# A nanobody interface with the UPF0122 protein DEW35_01085

## The starting interface

The starting design is a 122-residue nanobody that sets all three of its binding loops (CDR1, CDR2 and CDR3) against a largely helical surface of the target, the UPF0122 protein DEW35_01085 from an Oscillospiraceae bacterium. All structures, and all verdicts on whether a mutation strengthens, weakens or maintains binding, come from computation rather than measurement.

Target sequence: MAEKNLLLGSLNDVYGEFLSDKQRRIVSAYYDEDLSLAEIAENENITRQAVLDLIKRASAKLNGLEKKYGYLDKFLSLKALSEKVKSGDKTALRKMLDIIDDI

Starting nanobody sequence: EVQLQASGGGLVQAGGSLRLSCAASGSTSSILAMAWYRQSPGKERELVAKSIYTLIEYADSVKGRFTISNDAAKNTVDLQMNSLKPEDTAVYYCNAGNSIWAGEPGDDDTVWGQGTQVTVSS

Here is the predicted structure of the unmutated complex.
């Protein structure tokens, strides 16, 4: 649990359609399923270095999509603000509405 | 405006543990991410751990040894550092921001706390 990079898994959930099927699968195996590079390499019948290179390229593409579109940032902001609204923070409600209007 | 107060640094022997704490006050309702960064002499500041709502990111060098935790009700983020090594010696900085990019180069909408020294002796 503490060793997962949950951010990259979430970016894959949002933007994975823009990756190849192989990239999407390997990113999920590494970040969501916590498989080792060696296990993924065996499953995909490629080298460990090729798996690492593919993960680096896929991660860069996912980060680039998020810098361009910002959808994960907006989604997480809305979820965090929603919890504050439920606890009575009316300032958070205005901020949620502003984010929604910018979509 | 947001203010950050960090605490918990100090001197510890290799293999030991420390817990850092960072509390945010002021206009905290827009905080999405809180993070710990560190800087060793002669090196660039690097991410140690970041908490973004329920998502967590760790630097590879600290995975399995460090645990970040947050308390959204108190706007605090703690860093439990176990199995400390001499290479963990650095000034540790708390950061808070309104985006997933908090503390990264080019993100000007974040707040930094004062650094706290962590020294791990052999």
């Amino acid at each position: 649990m503490a060793e997962k990079n949950l951010l990259l898994g979430s970016l894959n959930d949002v933007y994975g359609e823009f990756l190849s099927d192989k990239q999407r699968r390997i990113v999920s195996a590494y970040y969501d399923e916590d498989l080792s590079l060696a296990e993924i390499a065996e499953n995909e019948n490629i080298t460990r270095q090729a798996v690492l290179d593919l993960i680096k390229r896929a991660s860069a593409k996912l980060n680039g999509l998020e810098k361009k579109y910002g959808y994960l940032d907006k989604f997480l902001s809305l979820k965090a603000l929603s919890e504050k609204v439920k606890s009575g923070d009316k300032t958070a409600l205005r901020k949620m509405l502003d984010i929604i209007d910018d979509i | 405006e947001v203010q950050l107060q960090a605490s918990g640094g100090g001197l510890v022997q290799a293999g030991g543990s420390l817990r850092l704490s960072c509390a945010a006050s002021g206009s905290t309702s827009s905080i999405l991410a809180m993070a710990w960064y560190r800087q060793s002499p002669g090196k660039e500041r690097e991410l140690v751990a970041k908490s973004i709502y329920t998502l967590i990111e760790y630097a590879d060098s600290v995975k399995g040894r460090f645990t970040i935790s947050n308390d959204a009700a108190k706007n605090t983020v703690d860093l439990q550092m176990n199995s400390l090594k001499p290479e963990d010696t650095a000034v540790y900085y708390c950061n808070a921001g309104n985006s997933i990019w908090a503390g990264e180069p080019g993100d000007d909408d974040t707040v930094w706390g004062q650094g706290t020294q962590v020294t791990v002796s052999s």

Residues are numbered sequentially along each chain, not by an antibody scheme. In CDR1, Thr28 and Ser29 make backbone hydrogen bonds to target Lys84. Ser29 also hydrogen-bonds to target Lys95, against which Ser30 rests, and Leu32 meets target Leu76.

In CDR2, Ile52 touches target Leu7, Tyr53 lies across target Lys79 and Ala80, and Leu55 sits among target Leu6, Leu7 and Leu76. Ile56 pairs its backbone with that of target Leu6. In CDR3, Ile100 rests on target Glu66 and Asp73, with a backbone hydrogen bond to the latter, while Trp101 covers target Asn63, Glu66 and Lys67. Framework Lys63 touches target Glu3.

Each mutant is made from, and compared with, the parent sequence, meaning the best design up to that point. All mutations are in the nanobody.

## CDR2 and its neighbouring loops

The first mutant changes Thr28 to Ile, Ile31 to Phe, Ile52 to Val and Tyr53 to Asp. In the parent sequence, Thr28 bonds to target Lys84, Ile31 grazes that lysine, Ile52 meets target Leu7, and Tyr53 covers target Lys79 and Ala80. Predicted binding is essentially unchanged, and the mutations are not kept. Asp53 forms a salt bridge with target Lys79 and Val52 shifts to target Leu76, but positions 28 and 31 have no lasting contact. Gains and losses may cancel.

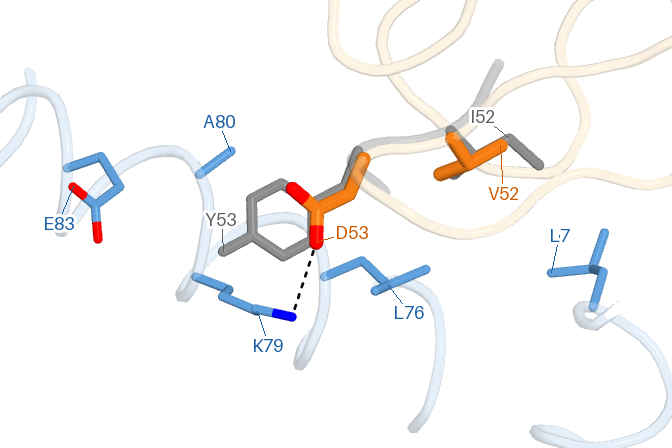
Tyr53 to Asp and Ile52 to Val near target Leu7, Leu76, Lys79 and Ala80, with old side chains gray, new ones orange and target residues blue. The close-ups each come from a single predicted structure, whose polar contacts are dashed; the text goes by what most predictions agree on, which may be fewer bonds.

The next mutant pairs Glu57 to Gly with Asn98 to His. Both original residues are peripheral, Glu57 brushing target Asn5 and Leu7, and Asn98 brushing target Asp73 and Ser77. The pair is predicted to improve binding and enters the parent sequence. Gly57 only skims target Leu6, and His98 keeps the same faint contacts. Elsewhere, binder Ser29 gains a hydrogen bond to target Asp89 and settles against target Thr91 and Ala92, while binder Leu55 leaves target Leu7. The benefit may come from a small reseating of the nanobody, which cannot be assigned to either mutation alone.

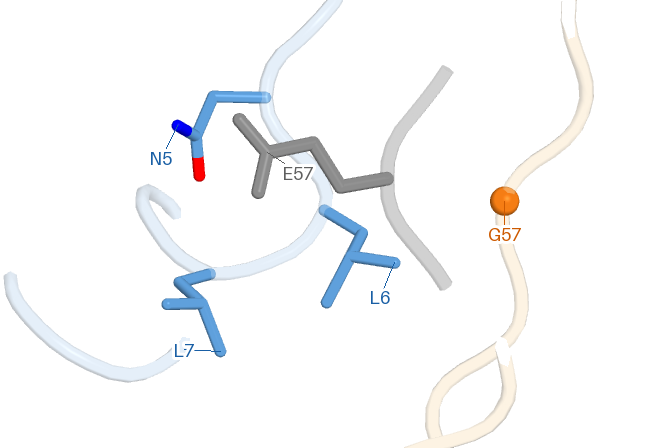
Glu57 to Gly beside target Asn5, Leu6 and Leu7.

## CDR1 and CDR3 against the target helices

Thr28 to Tyr, Ser29 to Ile, Lys50 to Arg and Ile100 to Asn are tested together. Thr28 and Ser29 hold target Lys84, with Ser29 also engaging target Asp89, Thr91, Ala92 and Lys95. Lys50 grazes target Leu6, and Ile100 lies against target Leu7, Glu66 and Asp73. The predicted effect is strongly negative, and no reliable binding pose emerges. Losing the hydroxyl at position 29 and the nonpolar surface at position 100 are both plausible causes.

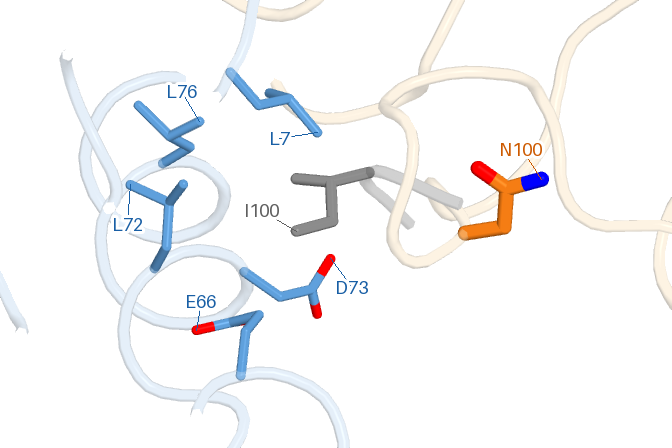
Ile100 to Asn, overlaid on the parent pose, near target Leu7, Glu66 and Asp73.

Ser99 to Met alters a single residue that lightly touches target Asp73. This mutation is predicted to impair binding severely, leaving the nanobody without a well-defined placement. The faint original contact does not explain so large an effect. A long, nonpolar side chain may fit poorly beside the target carboxylate, or may disturb the loop that presents binder Ile100 and Trp101.

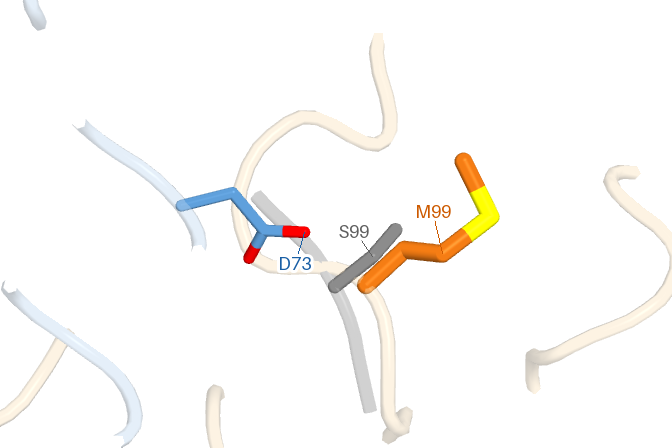
Ser99 to Met next to target Asp73.

Another mutant combines Ser30 to Phe with Leu32 to Phe. In the parent sequence, Ser30 hydrogen-bonds to target Lys95, and Leu32 rests on target Leu76 and Ser77. Predicted binding falls sharply, and the complex cannot be modelled with confidence. The aromatic rings may be too bulky for a loop lying so close to the target helices, though their separate effects are unknown.

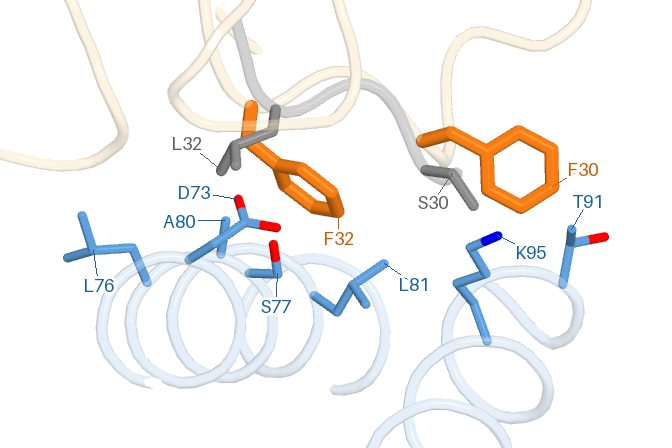
Leu32 to Phe and Ser30 to Phe with target Leu76, Ser77, Ala80 and Lys95.

Ser29 to Asp and Leu32 to Tyr are then combined with Leu55 to Val and Ile56 to Gly. Ser29 bonds to target Lys84 and Asp89, Leu32 meets target Leu76 and Ser77, and Leu55 contacts target Leu6, which Ile56 now only grazes. The predicted effect is large and negative, with no dependable pose. Asp29 would bring a negative charge toward target Asp89, Tyr32 adds bulk, and the smaller CDR2 residues offer less nonpolar surface. Any of these could contribute.

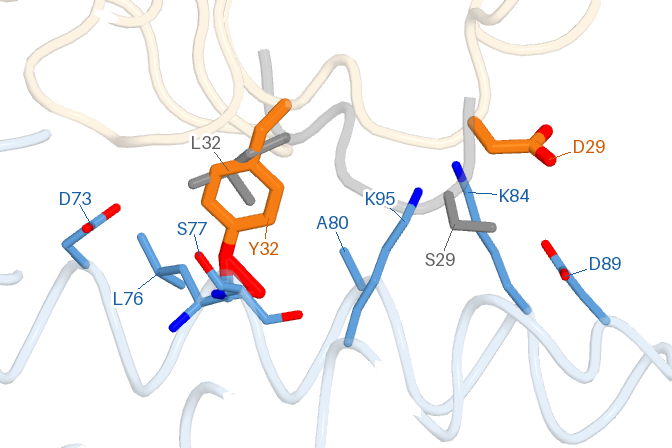
Leu32 to Tyr and Ser29 to Asp near target Leu76, Ser77, Lys84 and Asp89.

## The CDR2 edge and the central loop contacts

Tyr58 to Leu replaces a residue that only just reaches target Ala2. The predicted effect is neutral, so the parent sequence retains Tyr58. Leucine makes the same marginal contact, suggesting that the aromatic ring adds little at this edge of the interface.

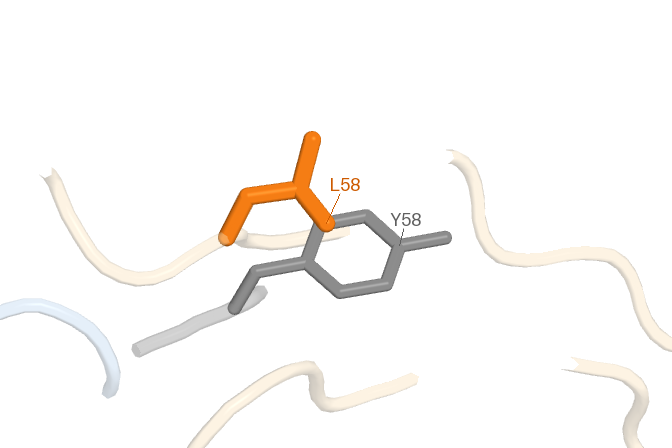
Tyr58 to Leu, with no target residue near enough to be drawn.

Ser29 to Asn changes only the residue that bonds to target Lys84 and Asp89 and nestles against target Thr91, Ala92 and Lys95. It is predicted to impair binding greatly, and the mutant has no convincing position on the target. Asparagine can also form hydrogen bonds, so polarity alone appears insufficient. The site probably depends on the small size of serine and the placement of its hydroxyl. This could also account for the earlier mutants carrying Ile29 or Asp29.

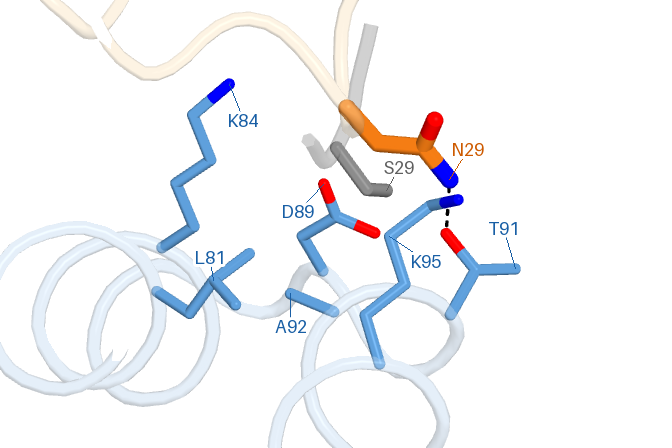
Ser29 to Asn among target Lys84, Asp89, Thr91, Ala92 and Lys95.

The following mutant carries Ile31 to Thr and Ile52 to Phe. Ile31 skims target Lys84, while Ile52 rests on target Leu6 in this parent sequence. Together the mutations have a strongly negative predicted effect, and the binding pose becomes uncertain. A phenyl ring may crowd the nonpolar patch at position 52, although Thr31 could instead alter the shape of CDR1.

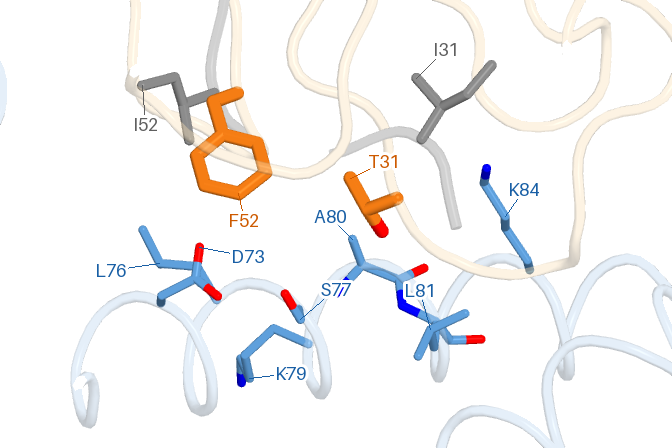
Ile52 to Phe and Ile31 to Thr, overlaid on the parent pose, with target Leu76, Ala80 and Lys84.

Leu32 to Ile accompanies His98 to Leu, Ser99 to Thr and Ile100 to Pro. Leu32 contacts target Leu76 and Ser77, and His98 and Ser99 lie at the fringe of target Asp73. Ile100 meets target Leu7 and Glu66 and bonds through its backbone to target Asp73. The set is predicted to impair binding severely, and no trustworthy complex results. Proline lacks an amide hydrogen and could not donate that backbone bond, which makes it a likely, though unisolated, cause.

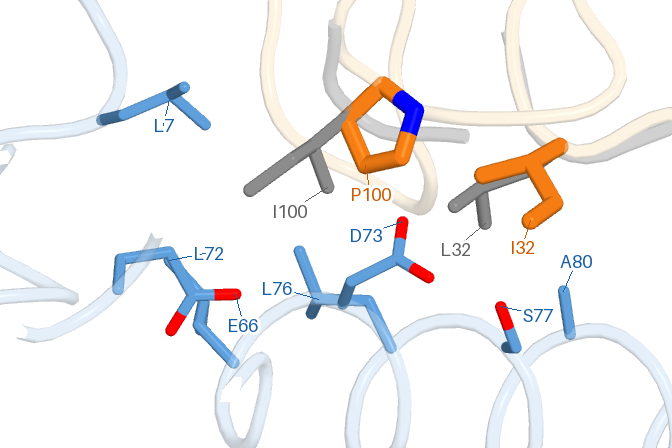
Ile100 to Pro and Leu32 to Ile, overlaid on the parent pose, near target Leu7, Glu66, Asp73 and Leu76.

Thr28 to Lys and Leu55 to Ile affect residues that contact target Lys84 and Leu6, respectively. Predicted binding is much poorer, with no reliable placement. Lys28 would put a positive charge near target Lys84, and isoleucine branches closer to the backbone than leucine, which may change the fit of CDR2. The pair does not separate these explanations.

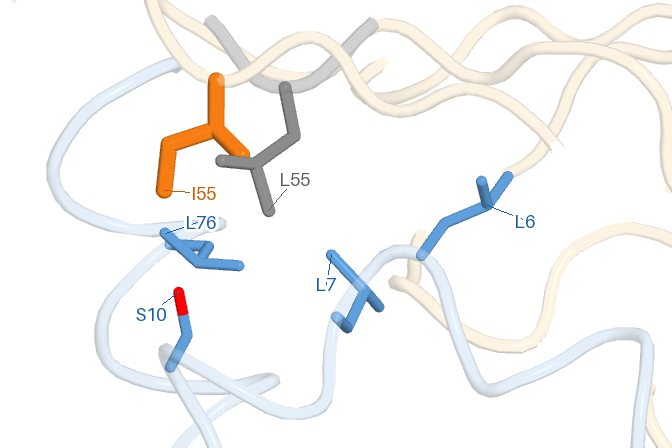
Leu55 to Ile beside target Leu6, Leu7, Ser10 and Leu76.

## Positions facing target Asp73 and Lys95

Ser99 to Asn returns to a CDR3 residue at the fringe of target Asp73. The predicted effect is positive, and Asn99 joins Gly57 and His98 in the parent sequence. Asparagine still touches target Asp73 only lightly, and the contact gained lies elsewhere, between binder Asp60 and target Met1. The contacts thus offer little explanation. Given the result with methionine, a compact polar residue may best support the local loop shape.

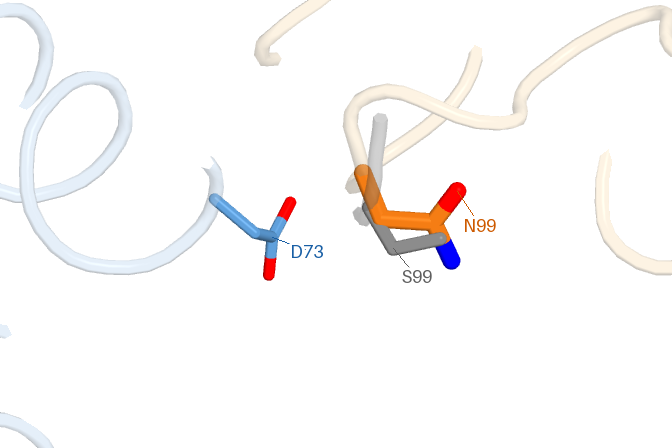
Ser99 to Asn next to target Asp73.

The next mutant combines Ser29 to Ala, Leu32 to Ile, Tyr53 to Leu and Ala59 to Leu. Ser29 occupies its site by target Asp89, and Leu32 touches target Leu76. Tyr53 lies along target Lys79, Ala80 and Glu83, hydrogen-bonding to the glutamate, whereas Ala59 has no persistent contact. These mutations are predicted to impair binding greatly, and the pose is unresolved. Removing the hydroxyls that bond to target Asp89 and Glu83 is a reasonable explanation, but the other mutations may share the blame.

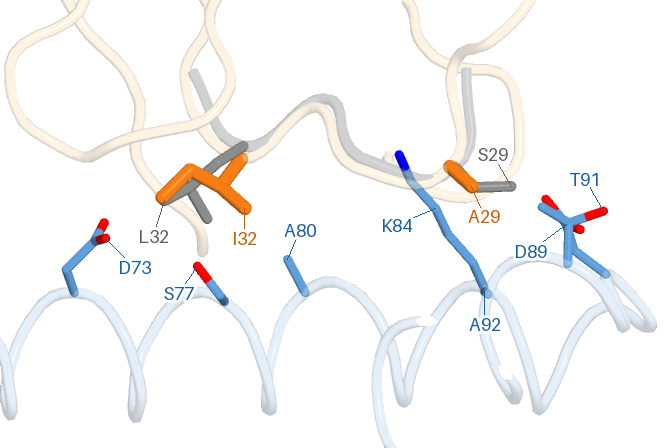
Ser29 to Ala and Leu32 to Ile with target Ser77, Lys84, Asp89, Thr91 and Ala92.

Ser29 to Ile is also tested with Lys50 to Tyr, Tyr53 to Trp and Asn99 to Asp. Ser29 and Tyr53 start with the contacts just described, while Lys50 and Asn99 graze target Leu6 and Asp73, respectively. The predicted effect is strongly negative, with no credible docked arrangement. Larger side chains at positions 29, 50 and 53 may obstruct close approach, and Asp99 could repel target Asp73.

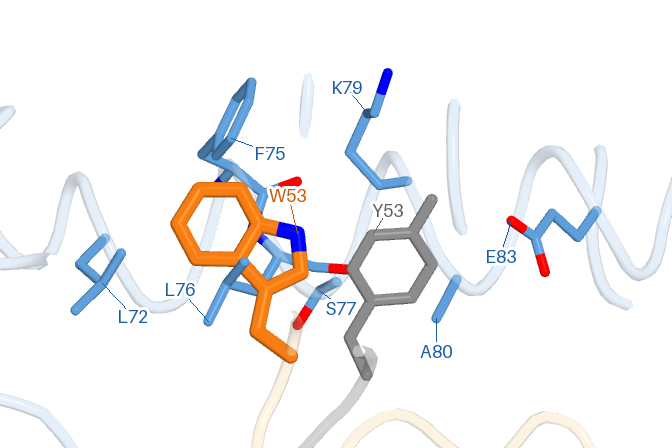
Tyr53 to Trp, overlaid on the parent pose, near target Leu76, Lys79, Ala80 and Glu83.

Ser30 to Gly alters a residue that rests against target Lys95 and hydrogen-bonds to it. Binding is predicted to stay about the same, and the parent sequence is retained. Gly30 only skims target Lys84 and Lys95, and binder Asp60 loses its contact with target Met1. The hydrogen bond at position 30 therefore appears dispensable.

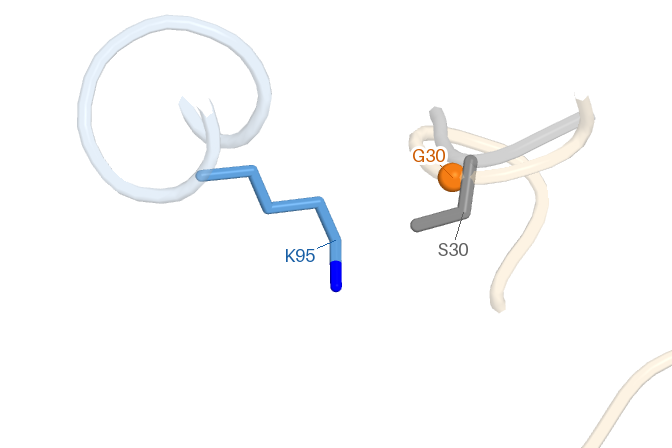
Ser30 to Gly beside target Lys95.

## The target leucine patch and its surroundings

Ser30 to Gly next appears with Ile52 to Val, His98 to Asp and Thr110 to Ser. In the parent sequence, Ser30 bonds to target Lys95, Ile52 contacts target Leu6 and Leu7, His98 brushes target Ser77, and Thr110 makes no stable contact. The combination is predicted to improve binding, and all four mutations are carried forward.

Val52 keeps the leucine contacts, Gly30 and Asp98 touch the target only faintly, and Ser110 remains unengaged. Binder Trp101 gains contact with target Lys67, while binder Lys63 approaches the like-charged target Lys4. Contacts from binder Asp60 to target Met1 and binder Ile100 to target Leu72 disappear, as does a hydrogen bond from binder Asn75 to target Lys84. These mixed changes do not clearly explain the gain. Since Gly30 alone is neutral, at least one of the other mutations is probably needed.

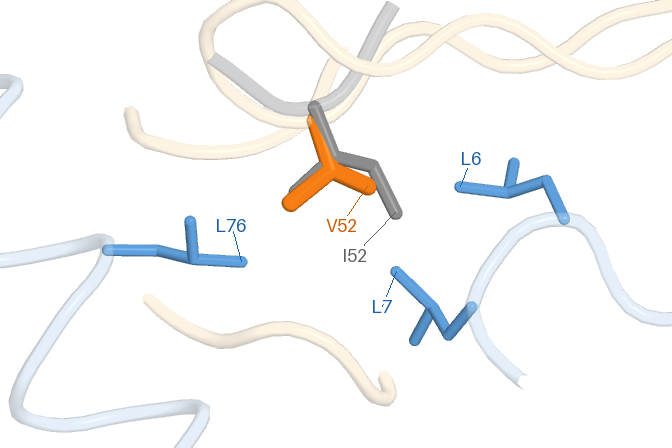
Ile52 to Val among target Leu6, Leu7 and Leu76.

Tyr53 to Phe and Pro105 to Glu are combined with two reversions, Gly57 to Glu and Asn99 to Ser. Tyr53 covers target Leu76, Lys79 and Ala80, Gly57 grazes target Leu6, Asn99 grazes target Asp73, and Pro105 has no lasting contact. The predicted effect is negative. Phe53 lies on target Lys79, Ala80 and Glu83, Glu57 meets target Asn5, and contacts at positions 99 and 105 are unchanged.

Binder Lys50 and Val52 lose target Leu6, and binder Ile100 loses target Leu7, although binder Leu55 and Trp101 gain target Leu7 and Asn63, respectively. Undoing Asn99, which is favorable on its own, probably contributes to the decline, and the rearranged leucine patch may add to it.

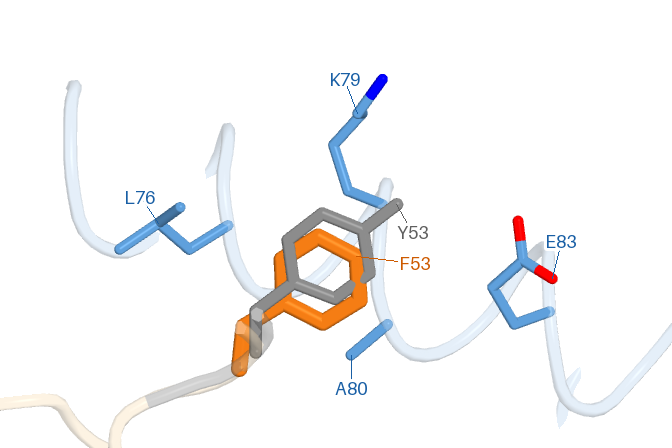
Tyr53 to Phe against target Leu76, Lys79, Ala80 and Glu83.

Another mutant contains Gly30 to Ala, Leu32 to Ile, Gly57 to Pro and Ala59 to Asn. Leu32 sits on target Leu76 and Ser77. The others make only glancing contacts: Gly30 with target Leu81, Lys84 and Lys95, Gly57 with target Leu6, and Ala59 with target Glu3. The mutations are predicted to impair binding severely, leaving no well-supported pose. Proline may forbid a backbone shape available to Gly57, and Ile32, present in other strongly impaired mutants, may fit the helix poorly.

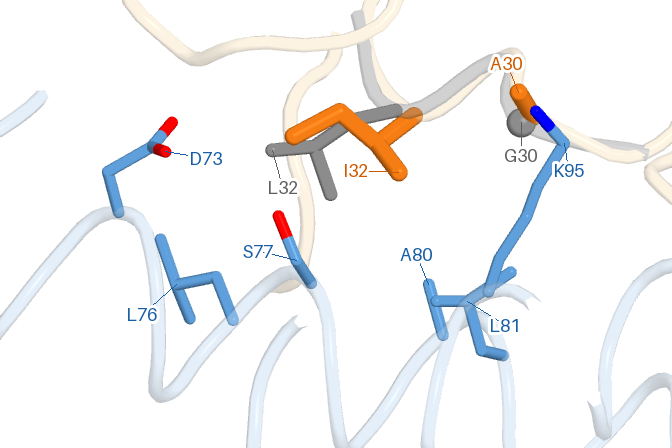
Leu32 to Ile and Gly30 to Ala, overlaid on the parent pose, with target Leu76, Ser77, Leu81 and Lys95.

Gly30 to Phe, Tyr53 to Ala, Leu55 to Tyr and Trp101 to Tyr redistribute the aromatic side chains. Beforehand, Gly30 lies near target Lys95, Tyr53 spans target Leu76, Lys79 and Ala80, Leu55 meets target Leu6, and Trp101 covers target Glu66 and Lys67. The predicted effect is strongly negative, although a pose is still obtained.

Tyr55 contacts target Leu6 and Leu7 and hydrogen-bonds to the Leu6 backbone, while Tyr101 touches target Leu7 and bonds to target Glu66. However, Phe30 only grazes target Lys95, and binder Ser29 loses both its bond to target Lys84 and its contact with Lys95. Ala53 does not reach target Leu76, and binder Leu32 moves off that leucine toward target Ala80 and Leu81. The new hydrogen bonds apparently cannot offset the disturbed seating of CDR1.

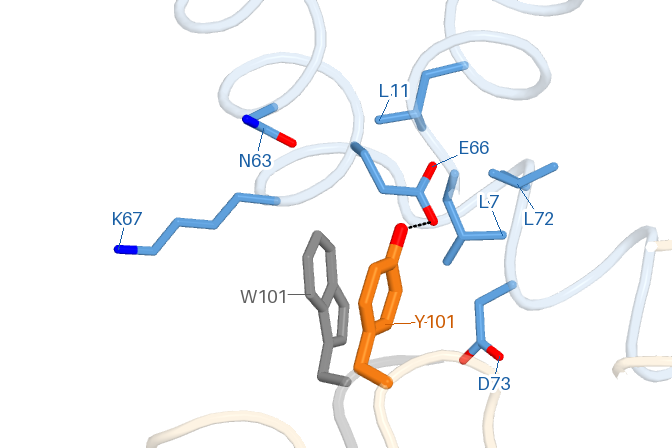
Trp101 to Tyr near target Leu7, Asn63, Glu66 and Lys67.

## The interface as a whole

The best design differs from the start by Ser30 to Gly, Ile52 to Val, Glu57 to Gly, Asn98 to Asp, Ser99 to Asn and Thr110 to Ser. It is predicted to bind far better than the starting nanobody, and its interface is modelled with moderate confidence.

Final nanobody sequence: EVQLQASGGGLVQAGGSLRLSCAASGSTSGILAMAWYRQSPGKERELVAKSVYTLIGYADSVKGRFTISNDAAKNTVDLQMNSLKPEDTAVYYCNAGDNIWAGEPGDDDSVWGQGTQVTVSS

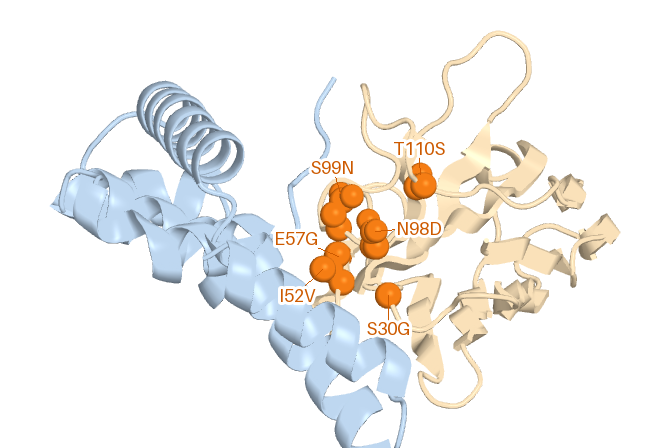
The final complex, with the target pale blue, the nanobody pale orange and side chains that differ from the start shown as orange spheres.

The predictions favor a binder that combines a closely fitted polar site with nonpolar cover of the target leucines. Binder Ser29 is the clearest requirement, bonding to target Asp89 and, alongside Thr28, to target Lys84. Even asparagine is poorly tolerated in its place. Binder Leu32 and Tyr53 cover the target helix from Leu76 to Ala80, while binder Lys50, Val52 and Leu55 gather around target Leu6. In CDR3, Ile100 supplies nonpolar contact with target Leu7 and a backbone bond to target Asp73, and Trp101 lays a broad ring on target Glu66 and Lys67. Apart from Ser29, these positions are changed only in combination, so their individual preferences are less certain.

The predicted gains come mostly from the margins of these contacts. Position 99 favors asparagine over serine and strongly disfavors methionine. Glycine is tolerated at position 30, and Gly57, Val52 and Asp98 belong to favorable combinations. The predictions argue against replacing Ser29 or placing a long nonpolar residue at position 99. More tentatively, they disfavor aromatic bulk at positions 32 and 52, isoleucine at 32, proline at 57 or 100, and new hydrogen bonds gained at the expense of the CDR1 fit.